Interviewer: The target is a TIGR02453 family protein from Chitinophaga: MEIISLTAEEQALVVNADWLYLKNNVLQKVMALMGQLQRALETHPGTKIFPFPEHTLQAGGKISRGERYKELPYIILDYPRFFSRHNIFAFRTMFWWGHYFVATLHLAGAEKEKYSDAITSAWQQLAEHQFQVYLQEDPWHHDLENGNYKLISAIPVLEFKQLIARRSFIKLAKPYSFEEWGKIVPEVVRDYALLLQVLVNTD

The starting nanobody, numbered sequentially along its chain, is: QVQLQESGGGLVQPGGSLRLSCAASGSTFSDYNLGWYRQPPGKQREWVATISKDYYESYADSVKGRFAISRDNAKNTVYLQMNDLKPEDTAVYYCNAFTLSHDSWGQGTQVTVSS

The predicted pose of the binder on its target:
């Protein structure tokens, strides 16, 4: 019979309960941060005037969590959120253990077509604010690595226009470093407001 | 964990149709996003289509208009209807069920399109 044993490194880890208590405390603080963020997004003046798809705001926010996105814990706030068979308008804020917070605007179907020209026209503004655009054909990756996203400042405007035109969806994302922890909520709210303003600009 | 089993592959002439099925067991099916991938001979696995837990459908450009994904939560089954098949569609087709935390794959079913 094969004996299941721990390596020395695993043995040292399994007896370290203090780390696990600290991890749980951090996750509880992230849950609270997501609650604060949801309230800030809900009450922002831009939220009240932006023409979201019908019933979007009545759906409220959704906070979810898991332990194993690419083996690491995560916590997600989705607000505003509109999902249907053919259309998406969603703003997602994700905490990913060991990596970053990332805010993502996801538009698909009619919502993507509705706002494509506004986003293309805003290339300079999005580039200046360090937004990234999703590159893959498959829309379901959430990490910024592995060729999934690229800084808009690194994409010529004509290439950006072509990317937007050929996809049935748009994902725009921006990471927030854990080193700026106290500023994450106001910065996400500021960037959310910027994105809403980009979308209403029909130039 | 969800366990996945594909069926419905086979040999078909160009222009023909096939319907792939993928039956799931184990976990709550309705919580998963469901997809189809394929691996052509000598190439890397590539994404084909996804239907989300909220029923949002997405397709690779190479199959849009020809393939249709659907799900039946009562039967714990996801389907891929493949129409107007071309030799380039020849591949092993894999069913995938995923959430942010989970990622499960079937064993694959061979689709061969040849004249």
């Amino acid at each position: 019979m094969e004996i299941i044993s721990l390596t020395a490194e695993e043995q040292a880890l399994v007896v370290n309960a203090d780390w696990l208590y600290l991890k749980n405390n951090v996750l509880q603080k992230v849950m609270a941060l997501m609650g604060q963020l949801q309230r800030a997004l809900e009450t922002h003046p831009g939220t009240k005037i932006f023409p979201f798809p019908e019933h979007t705001l009545q759906a409220g926010g959704k906070i979810s969590r898991g332990e194993r996105y690419k083996e690491l814990p995560y916590i997600i706030l989705d607000y505003p959120r509109f999902f249907s068979r053919h259309n998406i308008f969603a703003f997602r804020t994700m905490f990913w253990w060991g990596h970053y917070f990332v805010a993502t605007l996801h538009l698909a179907g009619a919502e993507k077509e509705k706002y494509s020209d506004a986003i293309t026209s805003a290339w300079q503004q999005l580039a200046e604010h360090q937004f990234q655009v999703y590159l893959q054909e498959d829309p379901w990756h959430h990490d910024l690595e592995n060729g999934n996203y690229k800084l808009i400042s690194a994409i010529p405007v004509l290439e950006f226009k072509q990317l937007i035109a050929r996809r049935s969806f748009i994902k725009l994302a921006k990471p927030y470093s854990f080193e700026e922890w106290g500023k994450i909520v106001p910065e996400v709210v500021r960037d959310y407001a910027l994105l809403l303003q980009v979308l209403v600009n029909t130039d | 964990q969800v366990q996945l089993q594909e069926s419905g592959g086979g040999l078909v002439q160009p222009g023909g149709s096939l319907r792939l099925s993928c039956a799931a067991s184990g976990s709550t099916f309705s919580d998963y996003n469901l997809g189809w991938y394929r691996q052509p001979p000598g190439k890397q696995r590539e994404w084909v289509a996804t239907i989300s837990k909220d029923y949002y459908e997405s397709y690779a450009d190479s199959v849009k208009g020809r393939f249709a994904i659907s799900r039946d939560n009562a039967k714990n089954t996801v389907y891929l209807q493949m129409n107007d098949l071309k030799p380039e569609d020849t591949a092993v087709y894999y069913c995938n069920a995923f959430t942010l935390s989970h990622d499960s794959w079937g064993q694959g079913t061979q689709v061969t399109v040849s004249s």

Designer: All the structures and binding outcomes we discuss come from computer prediction, not from measurement.

Interviewer: The first step changes the binder's Ser58 to Thr. This CDR2 serine rests against the target's Pro139 and hydrogen-bonds to Trp140. Is binding gained or reduced?

Designer: Greatly reduced, the prediction says, with no reliable binding pose. Threonine keeps the hydroxyl, so its extra methyl may be crowding a tight spot. The starting design remains the parent, our best so far.

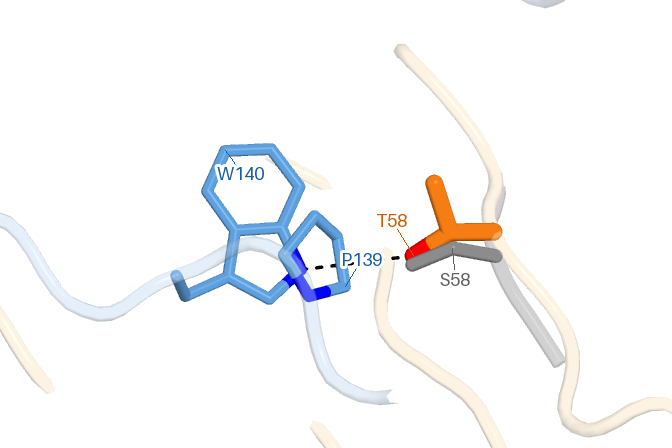
Ser58 to Thr beside Pro139 and Trp140, with the old side chain gray, the new one orange and target residues blue. In every panel, a dashed line is a polar contact in that particular model; a bond that most other predictions lack is treated as absent in the text.

Interviewer: Next come Tyr55 to Leu and Tyr56 to Asp, in CDR2. Tyr55 grazes the target's Arg85, while Tyr56 lies across Arg85, His86, Asn87, Ile88, Ala108 and Trp140. Gain, loss or neutral?

Designer: A large predicted loss, with no dependable pose. Aspartate may be ill suited to that partly hydrophobic patch, though either change could be responsible.

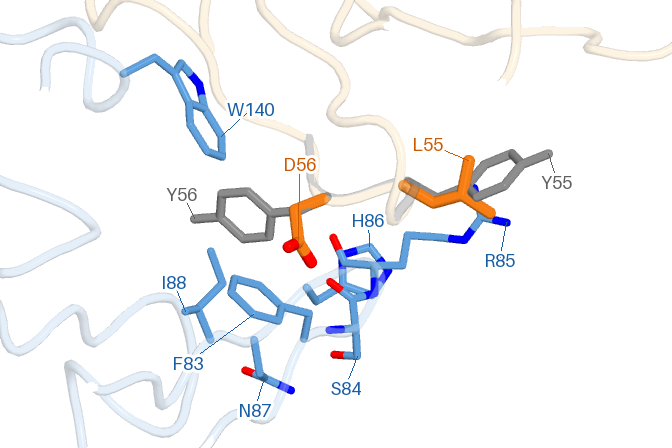
Tyr55 to Leu and Tyr56 to Asp, overlaid on the parent's pose near target Arg85, Ile88 and Trp140.

Interviewer: Take Tyr55 to Glu with Leu100 to Val. Leu100, in CDR3, nestles among the target's Tyr69, Tyr74, Ile76 and His142. Is affinity likely to rise or fall?

Designer: Likely to fall, and the model cannot place the binder with confidence. Valine may be too short for that pocket, but the glutamate could also matter.

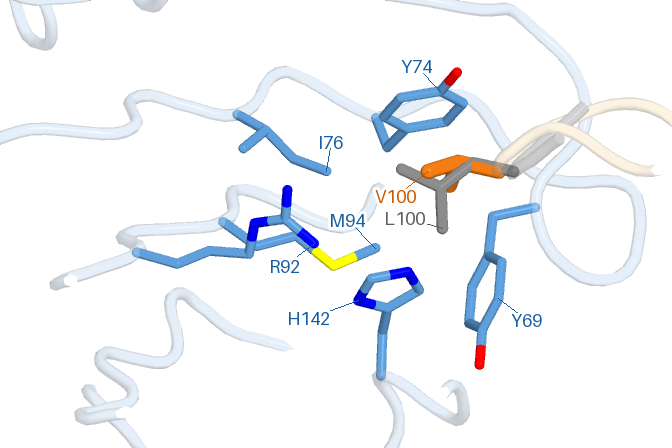
Leu100 to Val among target Tyr69, Tyr74, Ile76 and His142.

Interviewer: The binder's Ser52 touches the target's Trp140, and its Ser101 hydrogen-bonds to Tyr74. Would Ser52 to Arg with Ser101 to Asp hurt binding?

Designer: No, it should help, and this becomes the parent. Arg52 reaches the target's Phe83 as well as Trp140. Asp101 keeps the Tyr74 bond, touches Gly66 and hydrogen-bonds to the Arg68 backbone, while the binder's Ser58 loses contact with Pro139. A carboxylate accepts hydrogen bonds well, which may anchor CDR3, but the credit belongs to the pair.

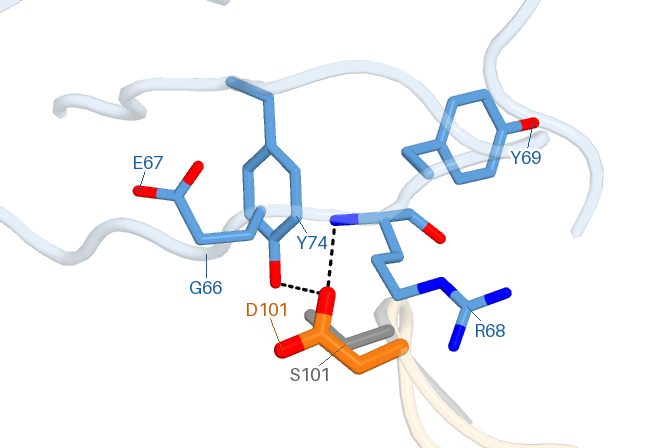
Ser101 to Asp beside target Gly66, Arg68 and Tyr74.

Interviewer: Should I prioritize Phe98 to Trp? That CDR3 phenylalanine leans on the target's Trp140.

Designer: No particular reason to, as predicted binding is about the same. The larger ring finds only the same partner, so the extra bulk seems to add little. The parent stays.

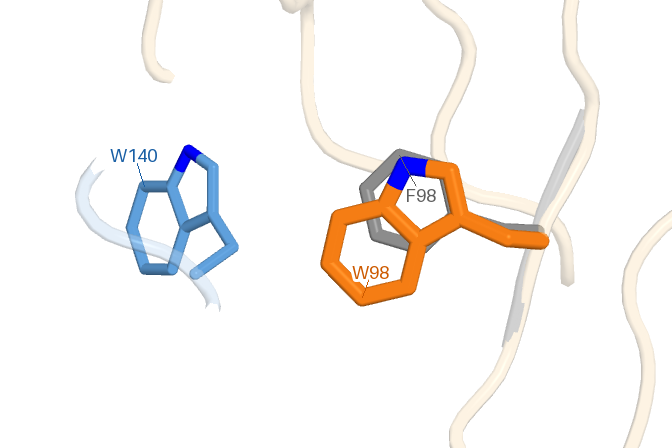
Phe98 to Trp next to target Trp140.

Interviewer: Both Ser58 and Phe98 contact the target's Trp140. Will it be bound less tightly after Ser58 to Thr with Phe98 to Leu?

Designer: Yes, far less tightly in the model, which settles on no clear pose. The threonine alone did as much to the starting design, so we learn little about the leucine.

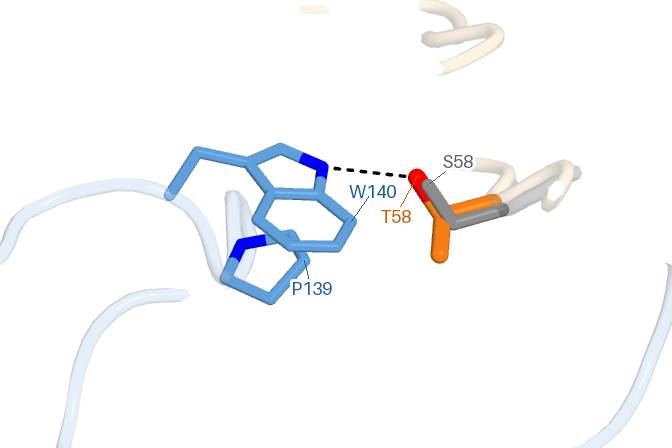
Ser58 to Thr near target Pro139 and Trp140.

Interviewer: Is binding gained or reduced with Asp101 to Tyr? The aspartate touches the target's Gly66 and bonds to Tyr74 and the Arg68 backbone.

Designer: Sharply reduced, by prediction, and no convincing pose emerges. A bulky ring probably cannot reproduce those short-range hydrogen bonds.

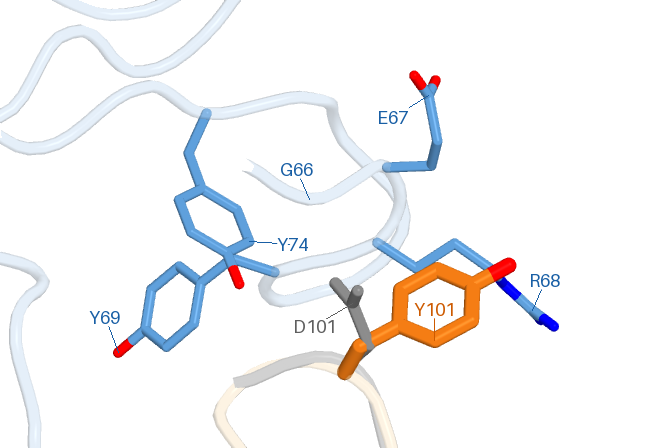
Asp101 to Tyr near target Gly66, Arg68 and Tyr74.

Interviewer: How would you label Asp101 to Val, at that same site: gain, loss or neutral?

Designer: A large computed loss, again without a trustworthy pose. Valine is small but its side chain cannot hydrogen-bond. Since serine and aspartate both bond to the target's Tyr74, the site seems to need a residue that is polar as well as compact.

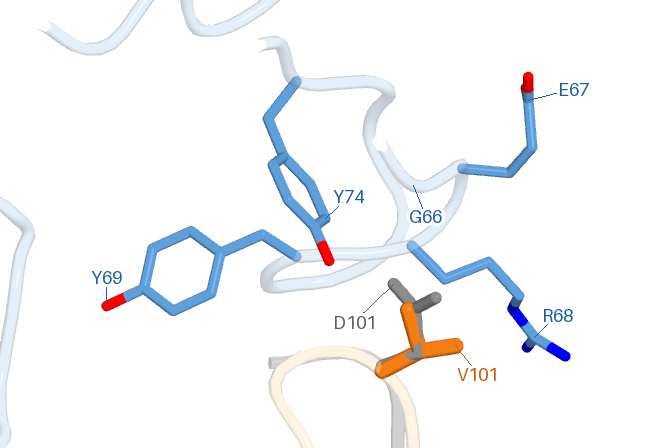
Asp101 to Val, overlaid on the parent's pose beside target Arg68 and Tyr74.

Interviewer: Now assess Tyr56 to Val. In the parent, this tyrosine covers the target's Ser84, His86, Asn87, Ile88, Ala108 and Trp140.

Designer: Likely to gain a great deal of affinity, so it is the new parent. Val56 sits against the target's Phe83, Ile88 and Trp140. The binder's Ser58 regains Pro139, while Asp54 eases off Phe83 and Phe98 leaves Trp140. A compact hydrophobic group probably fits this nonpolar cluster better than a long ring, despite touching less of the target.

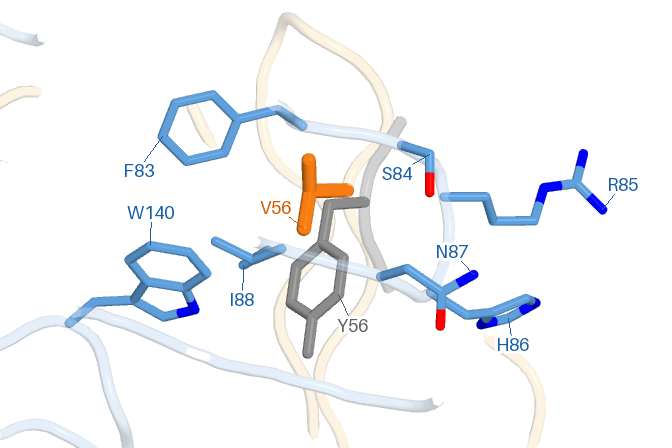
Tyr56 to Val among target Phe83, Ile88 and Trp140.

Interviewer: Thr50, in CDR2, touches the target's Trp140, and His102, in CDR3, has no steady partner. Would Thr50 to Lys with His102 to Asp hurt?

Designer: Yes, it's predicted to hurt. Lys50 forms a salt bridge with the target's Asp138 but gives up Trp140, and Asp102 finds no lasting contact. The bridge may not repay the lost packing, though the two changes aren't separated.

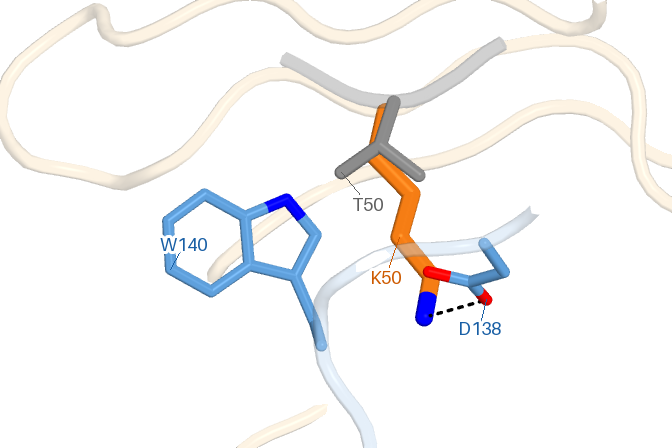
Thr50 to Lys near target Asp138 and Trp140.

Interviewer: Should I prioritize Val56 to Lys with Ser58 to Asn? The valine meets the target's Phe83, Ile88 and Trp140, and the serine meets Pro139 and Trp140.

Designer: No, predicted binding falls steeply, leaving the pose uncertain. A charge in the hydrophobic cluster or a larger residue at position 58 could each explain it.

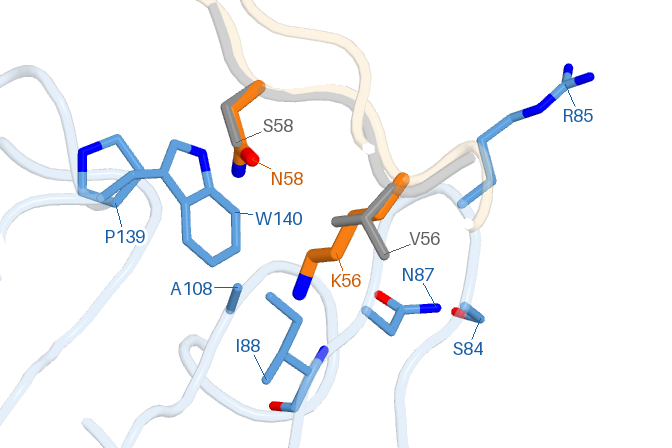
Val56 to Lys and Ser58 to Asn, overlaid on the parent's pose near target Ile88, Pro139 and Trp140.

Interviewer: Tyr55 only brushes the target's Arg85, but Glu57 grips it with a salt bridge and a backbone-to-backbone hydrogen bond. Is binding weaker after Tyr55 to Gly with Glu57 to Gly?

Designer: Yes, much weaker in the prediction, with no firm placement. Glycine cannot make the salt bridge, and two glycines may leave CDR2 too flexible to hold its backbone pairing.

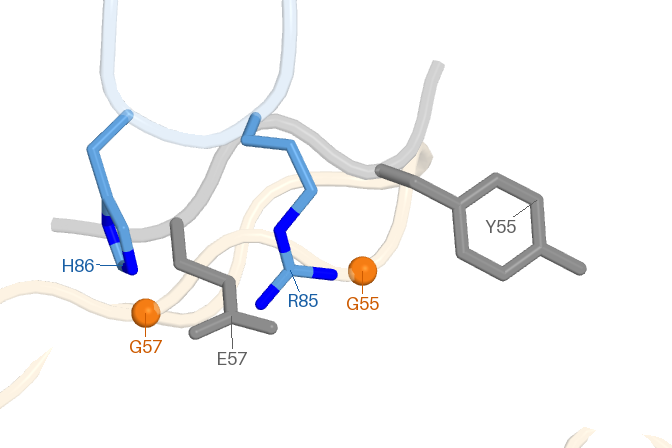
Tyr55 to Gly and Glu57 to Gly beside target Arg85 and His86.

Interviewer: Suppose the step is Val56 to His with Glu57 to Trp, altering both the hydrophobic contact and the Arg85 partner. Gained or reduced?

Designer: Heavily reduced, according to the model. His56 bonds to the backbone of the target's Ser84 and Arg85, and Trp57 keeps the backbone pairing and bonds to His86. However, the salt bridge goes, the binder's residues 52 and 56 lose Phe83, and Ser58 loses Pro139. The new hydrogen bonds apparently don't compensate.

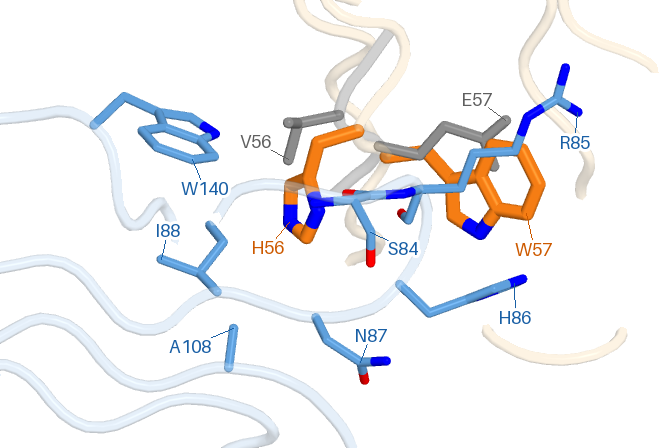
Val56 to His and Glu57 to Trp near target Ser84, Arg85, His86 and Trp140.

Interviewer: Asp54, in CDR2, just skims the target's Phe83. Is Asp54 to Ile a gain, a loss or neutral?

Designer: A predicted loss. Ile54 does settle against Phe83, but the binder's Arg52 loses its contact there, so one may simply displace the other. The contacts don't fully explain the drop.

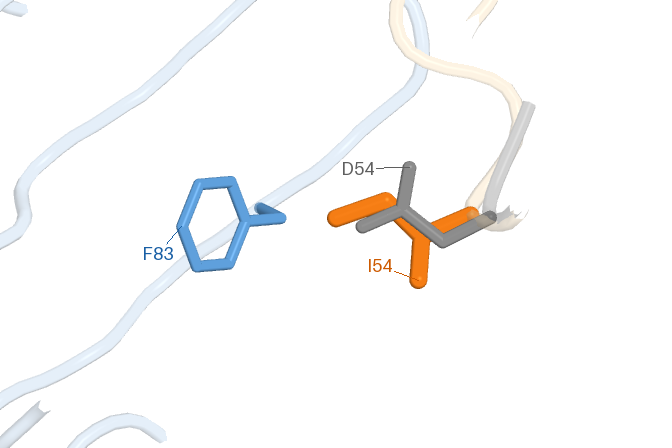
Asp54 to Ile next to target Phe83.

Interviewer: Assess Tyr32 to Leu with Leu100 to Met. Tyr32, in CDR1, has no steady contact, and Leu100 now touches the target's Tyr69, Tyr74 and His142.

Designer: Likely to gain affinity, and both changes carry forward. Met100 keeps those partners and also reaches the target's Ile76 and Met94, so its longer, flexible chain probably fills the pocket better. Leu32 makes no steady contact, though I can't exclude an indirect contribution.

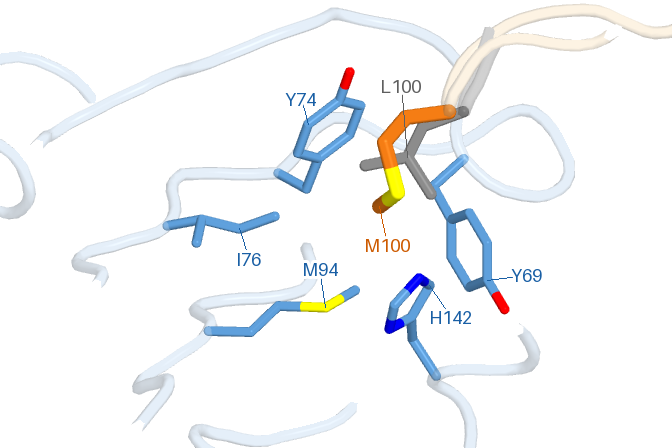
Leu100 to Met among target Tyr69, Tyr74, Ile76, Met94 and His142.

Interviewer: Thr50 still touches the target's Trp140, while Phe98 has no regular partner. Would Thr50 to Lys with Phe98 to Trp hurt?

Designer: No, likely no real effect, so the parent stands. Both new residues touch Trp140, and Lys50 bridges to the target's Asp138. But the binder's framework Tyr37 loses its hydrogen bond to Asp138, and Glu57 loses contact with His86. The gains and losses may cancel.

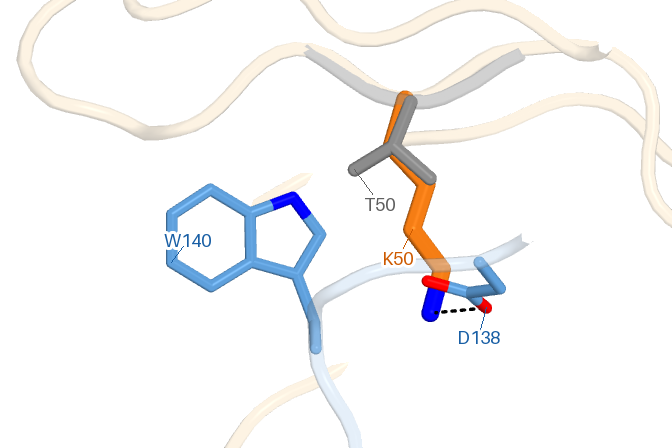
Thr50 to Lys beside target Asp138 and Trp140.

Interviewer: On this parent, should I prioritize Asp101 to Tyr? The aspartate still bonds to the target's Tyr74 and Arg68 backbone.

Designer: No, computed binding drops drastically and no credible pose remains. The improvements elsewhere don't seem to make this polar anchor dispensable.

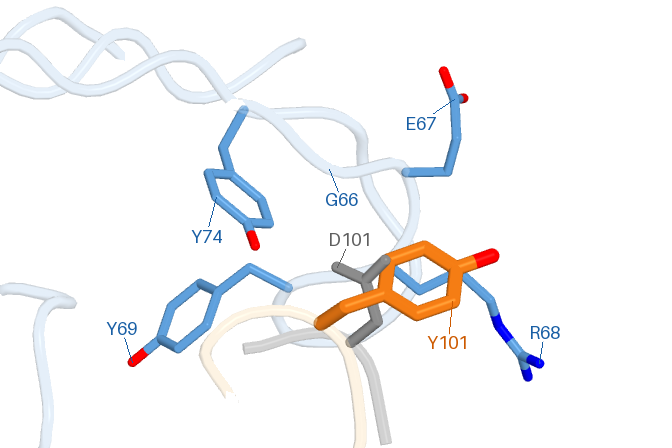
Asp101 to Tyr beside target Arg68 and Tyr74.

Interviewer: Thr50 rests on the target's Trp140, and His102 now faintly contacts Arg68. Will binding be looser after Thr50 to Lys with His102 to Asp?

Designer: No, it's predicted to be about equally tight, so the parent is kept. This time Lys50 retains Trp140 while bridging to the target's Asp138, and Asp102 bridges to Arg68. Meanwhile the binder's Tyr37 loses its Asp138 bond, Asp101 its Arg68 backbone bond, and Glu57 its His86 contact. The salt bridges appear to replace existing interactions rather than add to them.

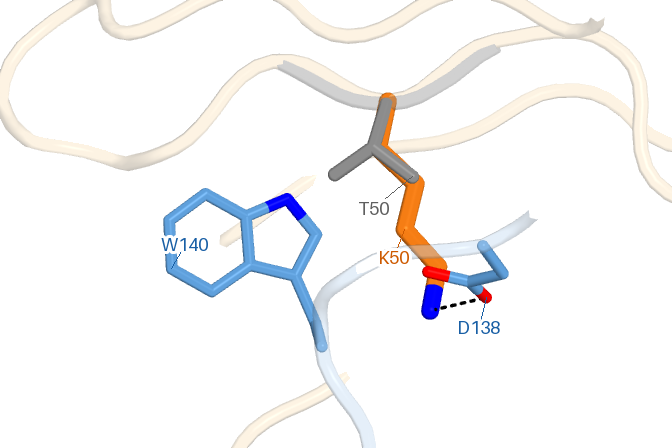
Thr50 to Lys with target Asp138 and Trp140.

Interviewer: Which design is best overall?

Designer: The one carrying Tyr32 to Leu, Ser52 to Arg, Tyr56 to Val, Leu100 to Met and Ser101 to Asp. It is predicted to bind far better than the start, with a confidently modelled interface.

Its sequence is: QVQLQESGGGLVQPGGSLRLSCAASGSTFSDLNLGWYRQPPGKQREWVATIRKDYVESYADSVKGRFAISRDNAKNTVYLQMNDLKPEDTAVYYCNAFTMDHDSWGQGTQVTVSS

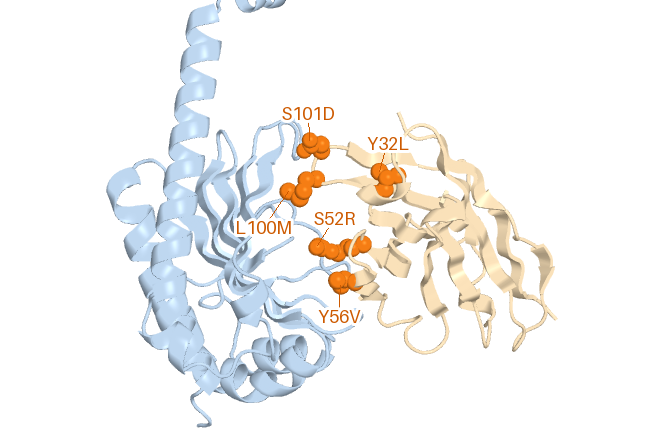
The final complex, with the target pale blue, the binder pale orange and side chains that differ from the start as orange spheres.

Interviewer: So what does this target want from a binder?

Designer: The predictions favor surrounding the target's Trp140 with the binder's Thr50, Arg52, Val56 and Ser58. Position 56 does best with a compact hydrophobic side chain against Phe83 and Ile88, and position 58 with a small hydrogen-bonding serine. Glu57 pairs with the target's Arg85 through both backbone and charge.

In CDR3, they favor a long, flexible hydrophobic residue at 100 for the pocket around the target's Tyr69, Ile76 and Met94, and a small polar one at 101, such as aspartate, for Tyr74 and the Arg68 backbone. The framework contributes too: Tyr37, Trp47 and Asp61 hold the target's Glu137 to Pro139 stretch, while Asp61 and Lys64 reach Arg167 and Ser168.

They argue against enlarging Ser58, putting isoleucine at 54, or putting a bulky or nonpolar residue at 101. Charged or polar residues at 56 and replacements of Tyr55 or Glu57 also fare poorly, though each appears only in paired changes. And a new salt bridge offers no predicted benefit here when it costs an existing contact.